# Side-chain choices in a minibinder against S-ribosylhomocysteine lyase

The target was S-ribosylhomocysteine lyase from Spirochaetales, an enzyme also known as LuxS.

Target sequence: MSESEKKYNVDSFNLDHTKVTAPFVRLASKKQGEKGDVVSKFDIRFCQPNKEFMPTGAIHTLEHLTAEYIRDEMPGVIDFSPMGCRTGFYFTVWGDVDEAYIAEHLLNVLKKVAVWDKPIPAATEKECGNYRDHDLEGAKMYAKKWVDGITASGWNCYKN

The site combined helical stretches (R71 to E73, and E99, Y101, E104 and H105), strand residues (Q32, D37, V38 and W94) and loops (K35, M74 to G76, and G95 to D98). The binder was a 63-residue miniprotein with two main helices.

Starting binder sequence: NDEDLRGMTPAEFIRIYLRAFSRRNYEIYRQSGGDKASPEYREAYRRAHAEFMRIWRAYLAAQ

Predicted complex (target, then binder):
Amino acid sequence: MSESEKKYNVDSFNLDHTKVTAPFVRLASKKQGEKGDVVSKFDIRFCQPNKEFMPTGAIHTLEHLTAEYIRDEMPGVIDFSPMGCRTGFYFTVWGDVDEAYIAEHLLNVLKKVAVWDKPIPAATEKECGNYRDHDLEGAKMYAKKWVDGITASGWNCYKN
Amino acid sequence: NDEDLRGMTPAEFIRIYLRAFSRRNYEIYRQSGGDKASPEYREAYRRAHAEFMRIWRAYLAAQ
Repeated sequence: MSESEKKYNVDSFNLDHTKVTAPFVRLASKKQGEKGDVVSKFDIRFCQPNKEFMPTGAIHTLEHLTAEYIRDEMPGVIDFSPMGCRTGFYFTVWGDVDEAYIAEHLLNVLKKVAVWDKPIPAATEKECGNYRDHDLEGAKMYAKKWVDGITASGWNCYKN
Repeated sequence: NDEDLRGMTPAEFIRIYLRAFSRRNYEIYRQSGGDKASPEYREAYRRAHAEFMRIWRAYLAAQ
């Protein structure tokens, strides 16, 4: 995105949400520190913007499962957090890595989430700030939709 | 070797190996003319990714 097109300070506010097709992985921003370390932030979109969103229990359970187990799948995870609009997550990692790398590792985890038959991690009152707001069947359904969509059409946000 | 990886903290692994992978990725991007869809970029990146994951798995096994 060129400097002449920038309207807002938040990178994602400058995305034209009417021109993308979910699901996708999009590099949202990349920053390099003084000593050469790179932080990469990705838009992990599940739902078509302005058409569909995840109910709060589904996205909350999806966050718990994905955030916990992506840390087993790859190094350098900084954060995996839901968007306020509930159409996806931001995934922040160490390293100058690309969308294909991110998609591969998320596919490995979300395939497991789609068939999850174990307890939701960290879902007790002690471990979770809103422990009653979980929905495992919803989380599994959205995981499967993401996996099926990425498998069928790839990760690119500009499809067809 | 495995002795070099034994006892390495996650922070040290990131500083040494993830940073090296990041530098390699930038070089692949530059050498391919900045075209991430090109066969040259995709093949070179796939090799670098596979090597990095081999090192990561070796690091986990050495702990």

All complexes here were modeled, so both the contacts and the binding outcomes are predictions rather than measurements. Each design made one substitution in the best sequence up to that point, called the reference, and was compared with it.

## Helix 1 against the target's strands and loops

The first design carried Y26M in binder helix 1, and predicted affinity rose sharply. The starting binder had no reliable placement on the target, whereas this one docked with M26 against target V38 and D96. A slim, flexible methionine may fit there more easily than a rigid tyrosine ring, although there were no trustworthy Y26 contacts to compare. This design became the reference.

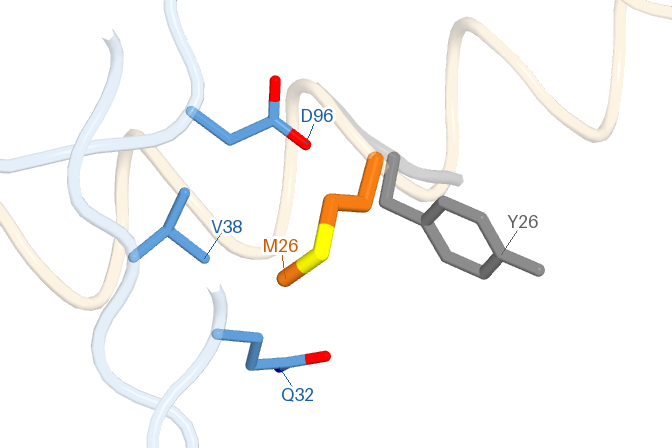
Y26M beside target Q32, V38 and D96, with the old side chain in gray, the new one in orange and target residues in blue. Dashes in these pictures mark polar contacts in a single prediction; the text counts only contacts that most of the models share.

With L18E, also in helix 1, predicted binding was greatly reduced. L18 had rested against target P75 and W94, and the glutamate variant could not be placed with confidence. Proline and tryptophan offer largely nonpolar surfaces, so a carboxylate there would probably give up its surrounding water without finding a partner. The reference kept L18.

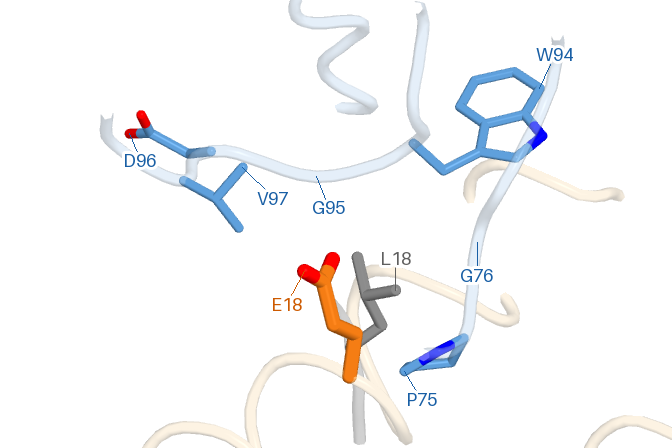
L18E among target P75, G76 and W94 to V97.

## Helix 2 along target R71 to P75

W56L, in binder helix 2, caused a steep fall in predicted affinity. The tryptophan had lain against target M74 and P75, but with leucine no convincing complex formed in the model. Since both side chains are hydrophobic, this spot seemed to need something more specific, probably the reach and broad face of the indole ring.

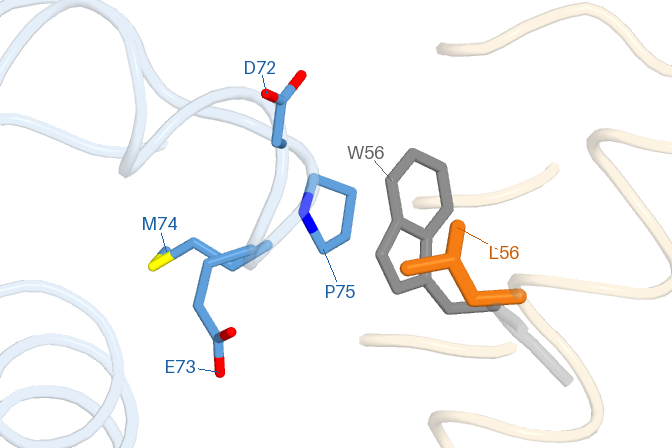
W56L next to target D72, E73, M74 and P75.

One helical turn further along came L60R, which improved predicted binding. L60 had only grazed target D72, while R60 formed a salt bridge with that aspartate and a hydrogen bond to its backbone. Arginine is long, positively charged and a good hydrogen-bond donor, all of which plausibly suited this acidic part of the site. Y26M/L60R became the reference.

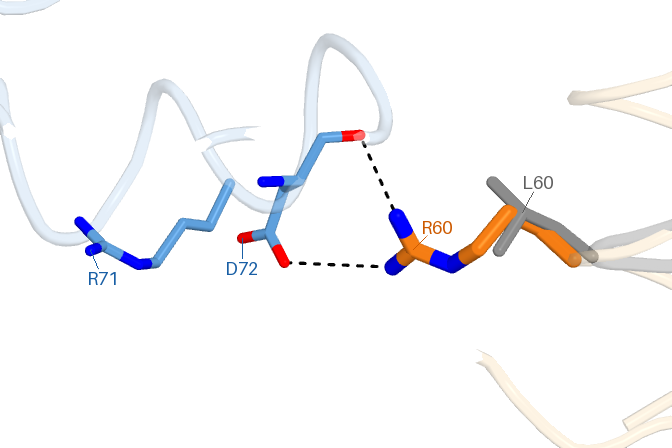
L60R alongside target R71 and D72.

## Both helices around target P75

Predicted affinity fell a long way with F13S in helix 1. The phenylalanine had been in contact with target P75, and the serine variant lacked a dependable binding orientation. Aromatic rings often sit well against proline, and a small polar side chain probably left that surface uncovered. F13 stayed.

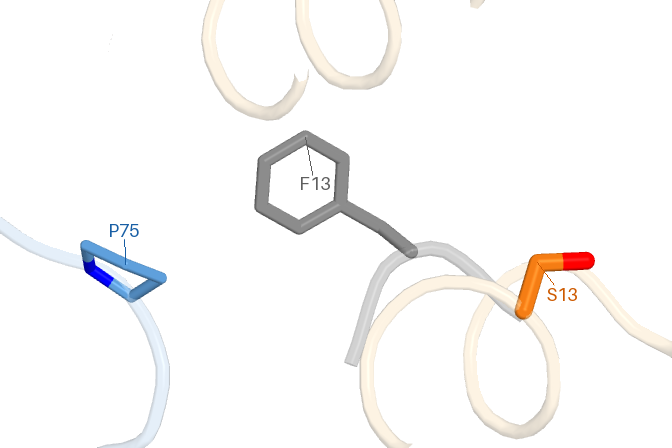
F13S near target P75.

W56L was then tried in the reference containing R60, and predicted binding was greatly reduced. W56 had covered target M74 and P75 here too, and its replacement again left the docking uncertain. The salt bridge available one turn away apparently could not make up for losing the tryptophan.

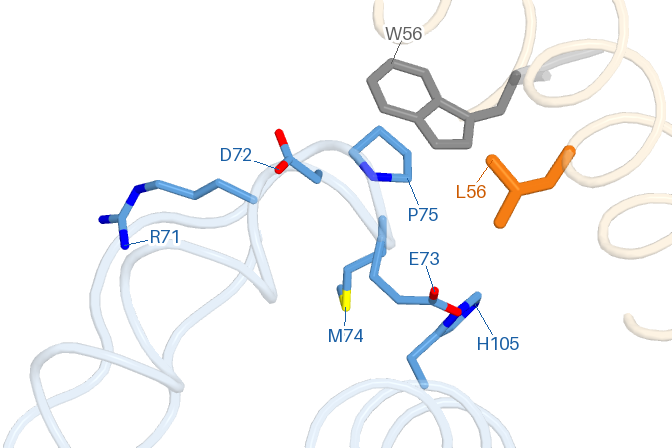
W56L with target R71 to P75 and H105.

## Binder positions 22 and 60

The next design placed S22N in helix 1, and predicted affinity dropped sharply. S22 had nestled against target G95 and D96, making a hydrogen bond to the D96 backbone. Asparagine can also make hydrogen bonds, yet it gave no reliable complex. A likely reason is that the helix ran too close to the target loop to admit a larger side chain.

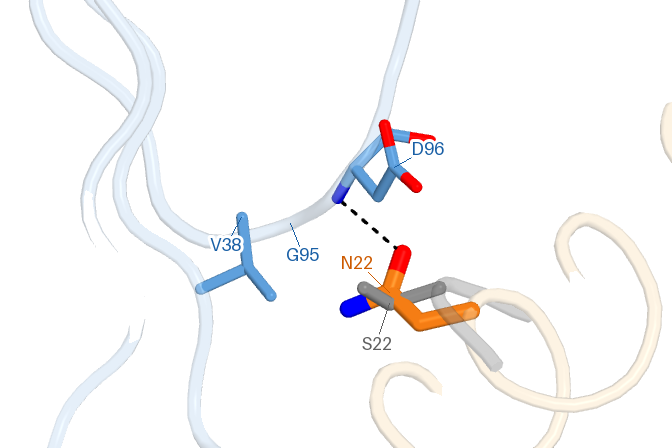
S22N facing target V38, G95 and D96.

R60G, near the end of helix 2, reduced predicted binding by a wide margin. The salt bridge and backbone hydrogen bond to target D72 disappeared, and glycine made no consistent contact in their place. In helix 1, binder L18 also lost touch with target P75, and binder M26 with target V38. Removing an anchor and adding a flexible residue may have shifted the whole binder.

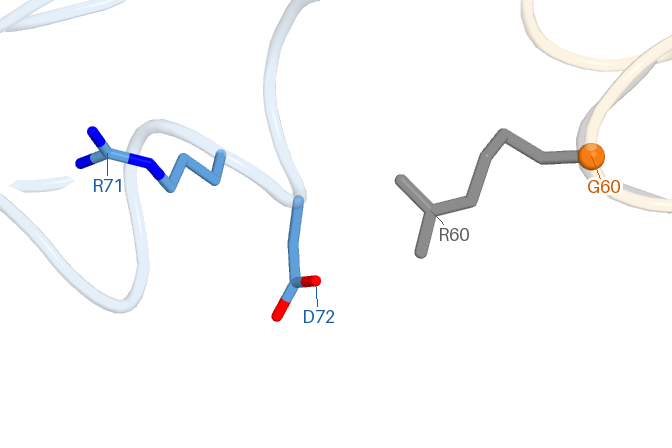
R60G beside target R71 and D72.

With R60P at the same position, predicted affinity fell steeply. Where arginine had held target D72, the proline variant could not be docked with any certainty. Proline has neither a charge nor a backbone NH for helical hydrogen bonding, so it probably distorted the helix as well as removing the salt bridge. R60 was retained.

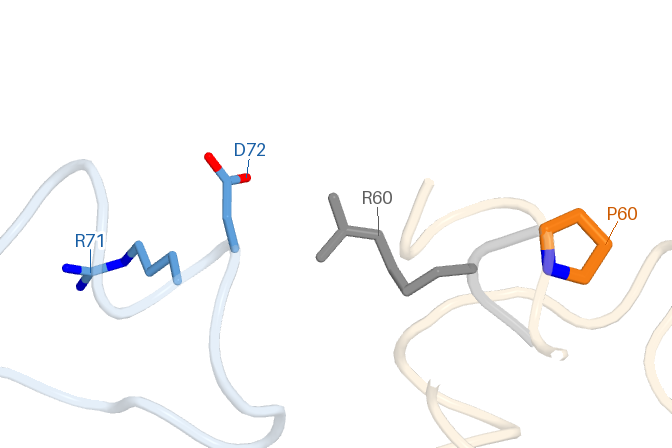
R60P overlaid on the reference's pose, near target R71 and D72.

Back in helix 1, S22H left predicted binding much reduced. Serine's close fit against target G95 and D96, including its backbone hydrogen bond, gave way to an ill-defined complex. An imidazole ring needs far more room than a hydroxyl, which supported the idea of a cramped position.

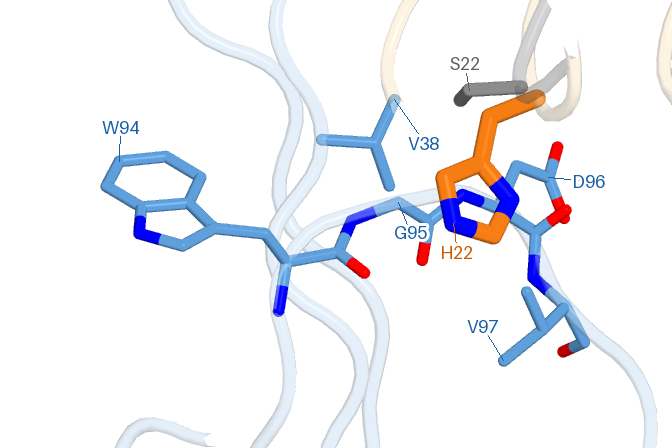
S22H superimposed on the reference's pose, with target V38 and W94 to V97.

## Helix 1 at target D37 and W94

Predicted affinity rose with I14Y in helix 1. Isoleucine had touched only target W94, whereas tyrosine kept that contact, leaned on target D37 and formed a hydrogen bond to it. A nonpolar ring with a polar tip seemed a good match for a surface where a tryptophan lay near an aspartate. The substitution was carried forward, making I14Y/Y26M/L60R the reference.

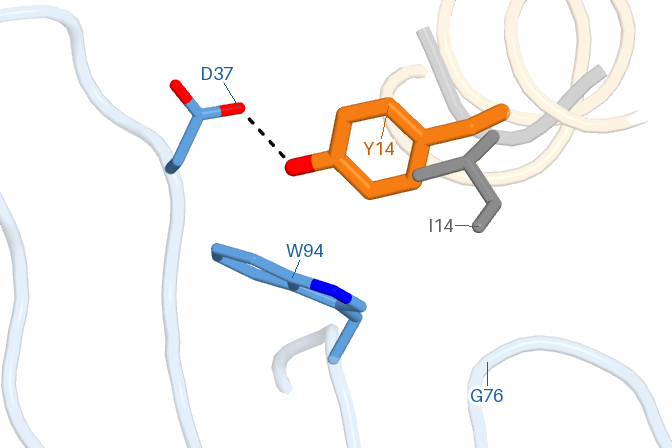
I14Y with target D37, G76 and W94.

## Binder positions 56 and 22 against the target's loops

W56R in helix 2 greatly reduced predicted binding. In this reference, W56 made a hydrogen bond to the backbone of target E73 in addition to covering M74 and P75. The arginine variant had no credible bound arrangement, despite the nearby acidic residues. The charge that suited position 60 was presumably a poor substitute for a ring over this nonpolar patch.

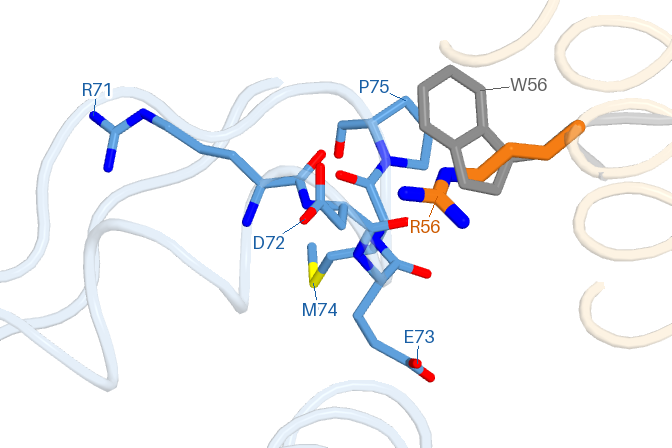
W56R laid over the reference's pose, alongside target R71 to P75.

Another design put W56V at that position, and predicted affinity fell heavily. In place of tryptophan's contacts with target E73, M74 and P75, there was no interface that could be trusted. Valine is short, has no side-chain donor and favors helices less than leucine does. Together, the three replacements suggested that the size and shape of the indole mattered.

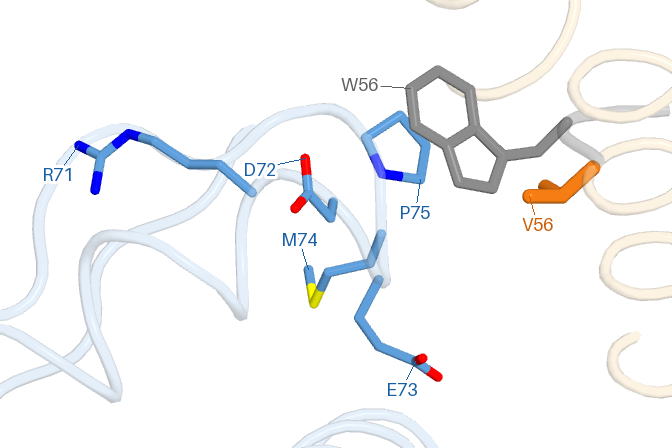
W56V next to target R71 to P75.

For S22D in helix 1, the result was a large reduction in predicted binding. S22 had sat against target G95 and bonded to the D96 backbone, while the aspartate variant found no clear placement. Repulsion from target D96 may have contributed, but asparagine and histidine also fared badly, so limited space was the simpler shared explanation.

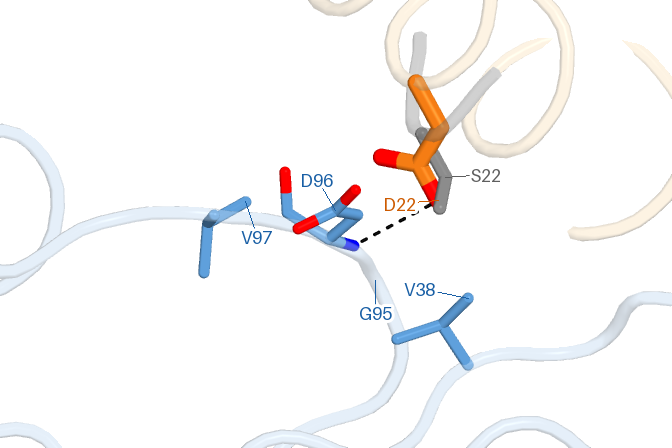
S22D near target V38, G95, D96 and V97.

## Helix 2 between target D72 and H105

M53Y, in helix 2, left predicted binding essentially unchanged. Tyrosine preserved methionine's contact with target H105 and added hydrogen bonds to both the side chain and backbone of target E73. The contacts alone did not explain the lack of benefit, though the new bonds may merely have replaced bonds to water. The reference kept M53.

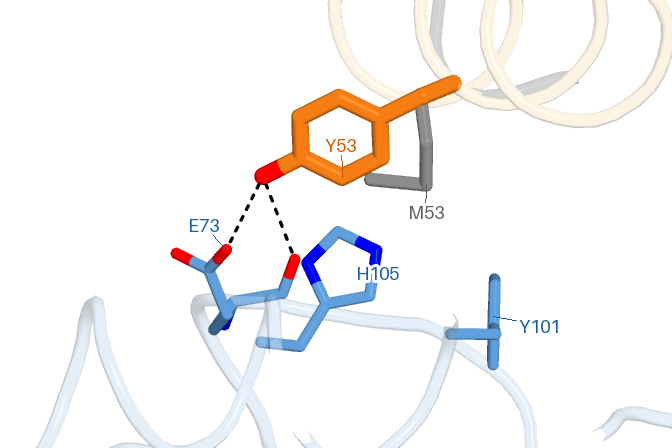
M53Y among target E73, Y101 and H105.

R60L restored the starting residue at position 60, and predicted affinity fell. Arginine had lain against target D72, formed a salt bridge with it and bonded to the backbones of R71 and D72, while leucine just brushed D72. The reversal agreed with the earlier L60R comparison and indicated that arginine still contributed with Y14 present.

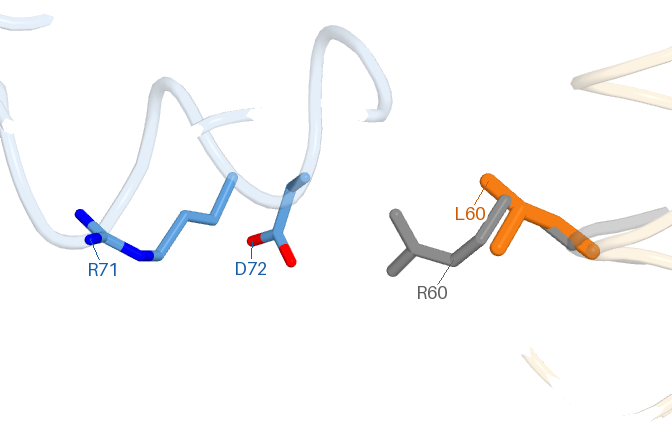
R60L alongside target R71 and D72.

Predicted binding was strongly reduced by F52W in helix 2. Like phenylalanine, tryptophan touched target P75, and it added packing and a hydrogen bond with target Y101. However, contacts across helix 1 were rearranged. Binder F13 left target P75, and binder Y14 traded its packing and hydrogen bond with target D37 for contact with P75 and a bond to the G76 backbone. Binder L18 also reached target G95. The larger ring may have pushed its neighbors out of a better arrangement, outweighing its own gains.

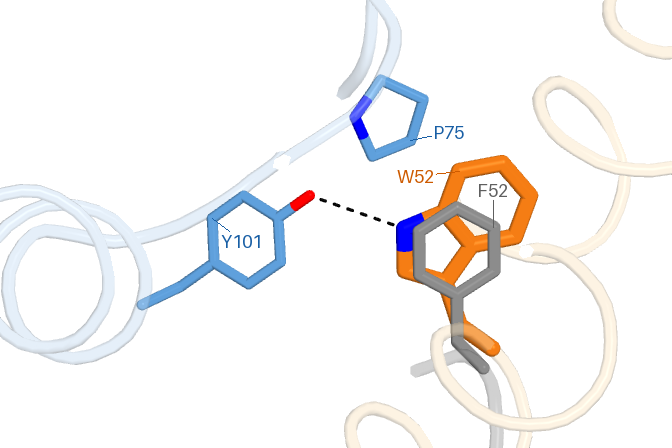
F52W beside target P75 and Y101.

With H49F in helix 2, predicted affinity dropped steeply. H49 had rested on target Y101 and H105 and made a hydrogen bond to H105, whereas the phenylalanine variant could not be positioned reliably. Phenylalanine is aromatic too, but it is larger and has no ring nitrogens, so the missing hydrogen bond, crowding or both may have been responsible.

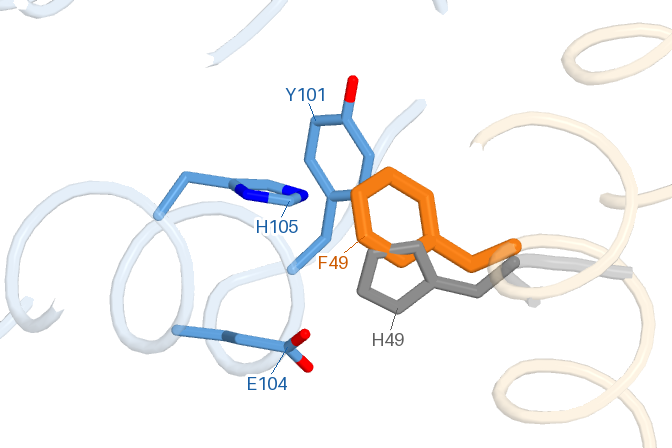
H49F overlaid on the reference's pose, with target Y101, E104 and H105.

## The interface as a whole

The best design of the series was I14Y/Y26M/L60R, whose predicted binding was greatly improved over the start.

Its sequence: NDEDLRGMTPAEFYRIYLRAFSRRNMEIYRQSGGDKASPEYREAYRRAHAEFMRIWRAYRAAQ

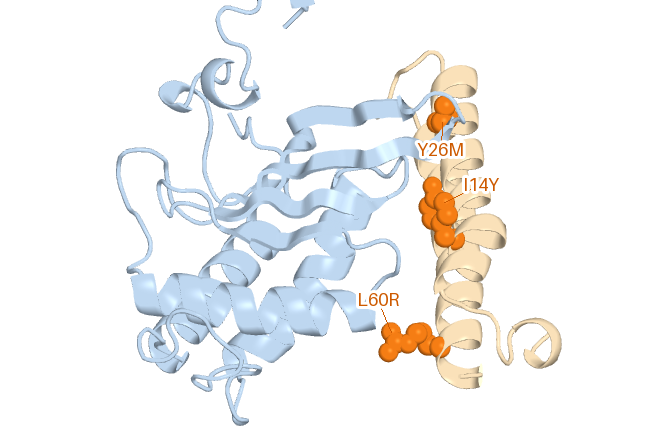
The whole complex, with the target in pale blue, the binder in pale orange and the I14Y/Y26M/L60R side chains as orange spheres.

The predictions favored a nonpolar center over target M74, P75 and W94, supplied by binder F13, L18, F52 and W56. Fit appeared to matter as much as hydrophobicity, since position 56 needed tryptophan among the residues tried, while position 52 did much better with phenylalanine than with tryptophan. Near the target's G95 and D96, the preferred residues were a small serine at 22 and a flexible methionine at 26.

Around that center, the models favored polar groups with specific partners: binder Y14 with target D37, H49 with target H105, and R60 with target D72. Position 53 accepted methionine or tyrosine. Other modeled contacts went untested, including salt bridges from binder R19 and K36 to target D37 and E99, respectively, packing of binder F21 on target V97 and Y101, and hydrogen bonds from binder N25 to target D96 and from binder Y41 and Y45 to target D98.

The predictions argued against a small polar residue at binder position 13, charge at 18 or 56, anything larger than serine at 22, tyrosine at 26 and phenylalanine at 49. At position 60, they favored arginine over leucine and strongly disfavored glycine and proline.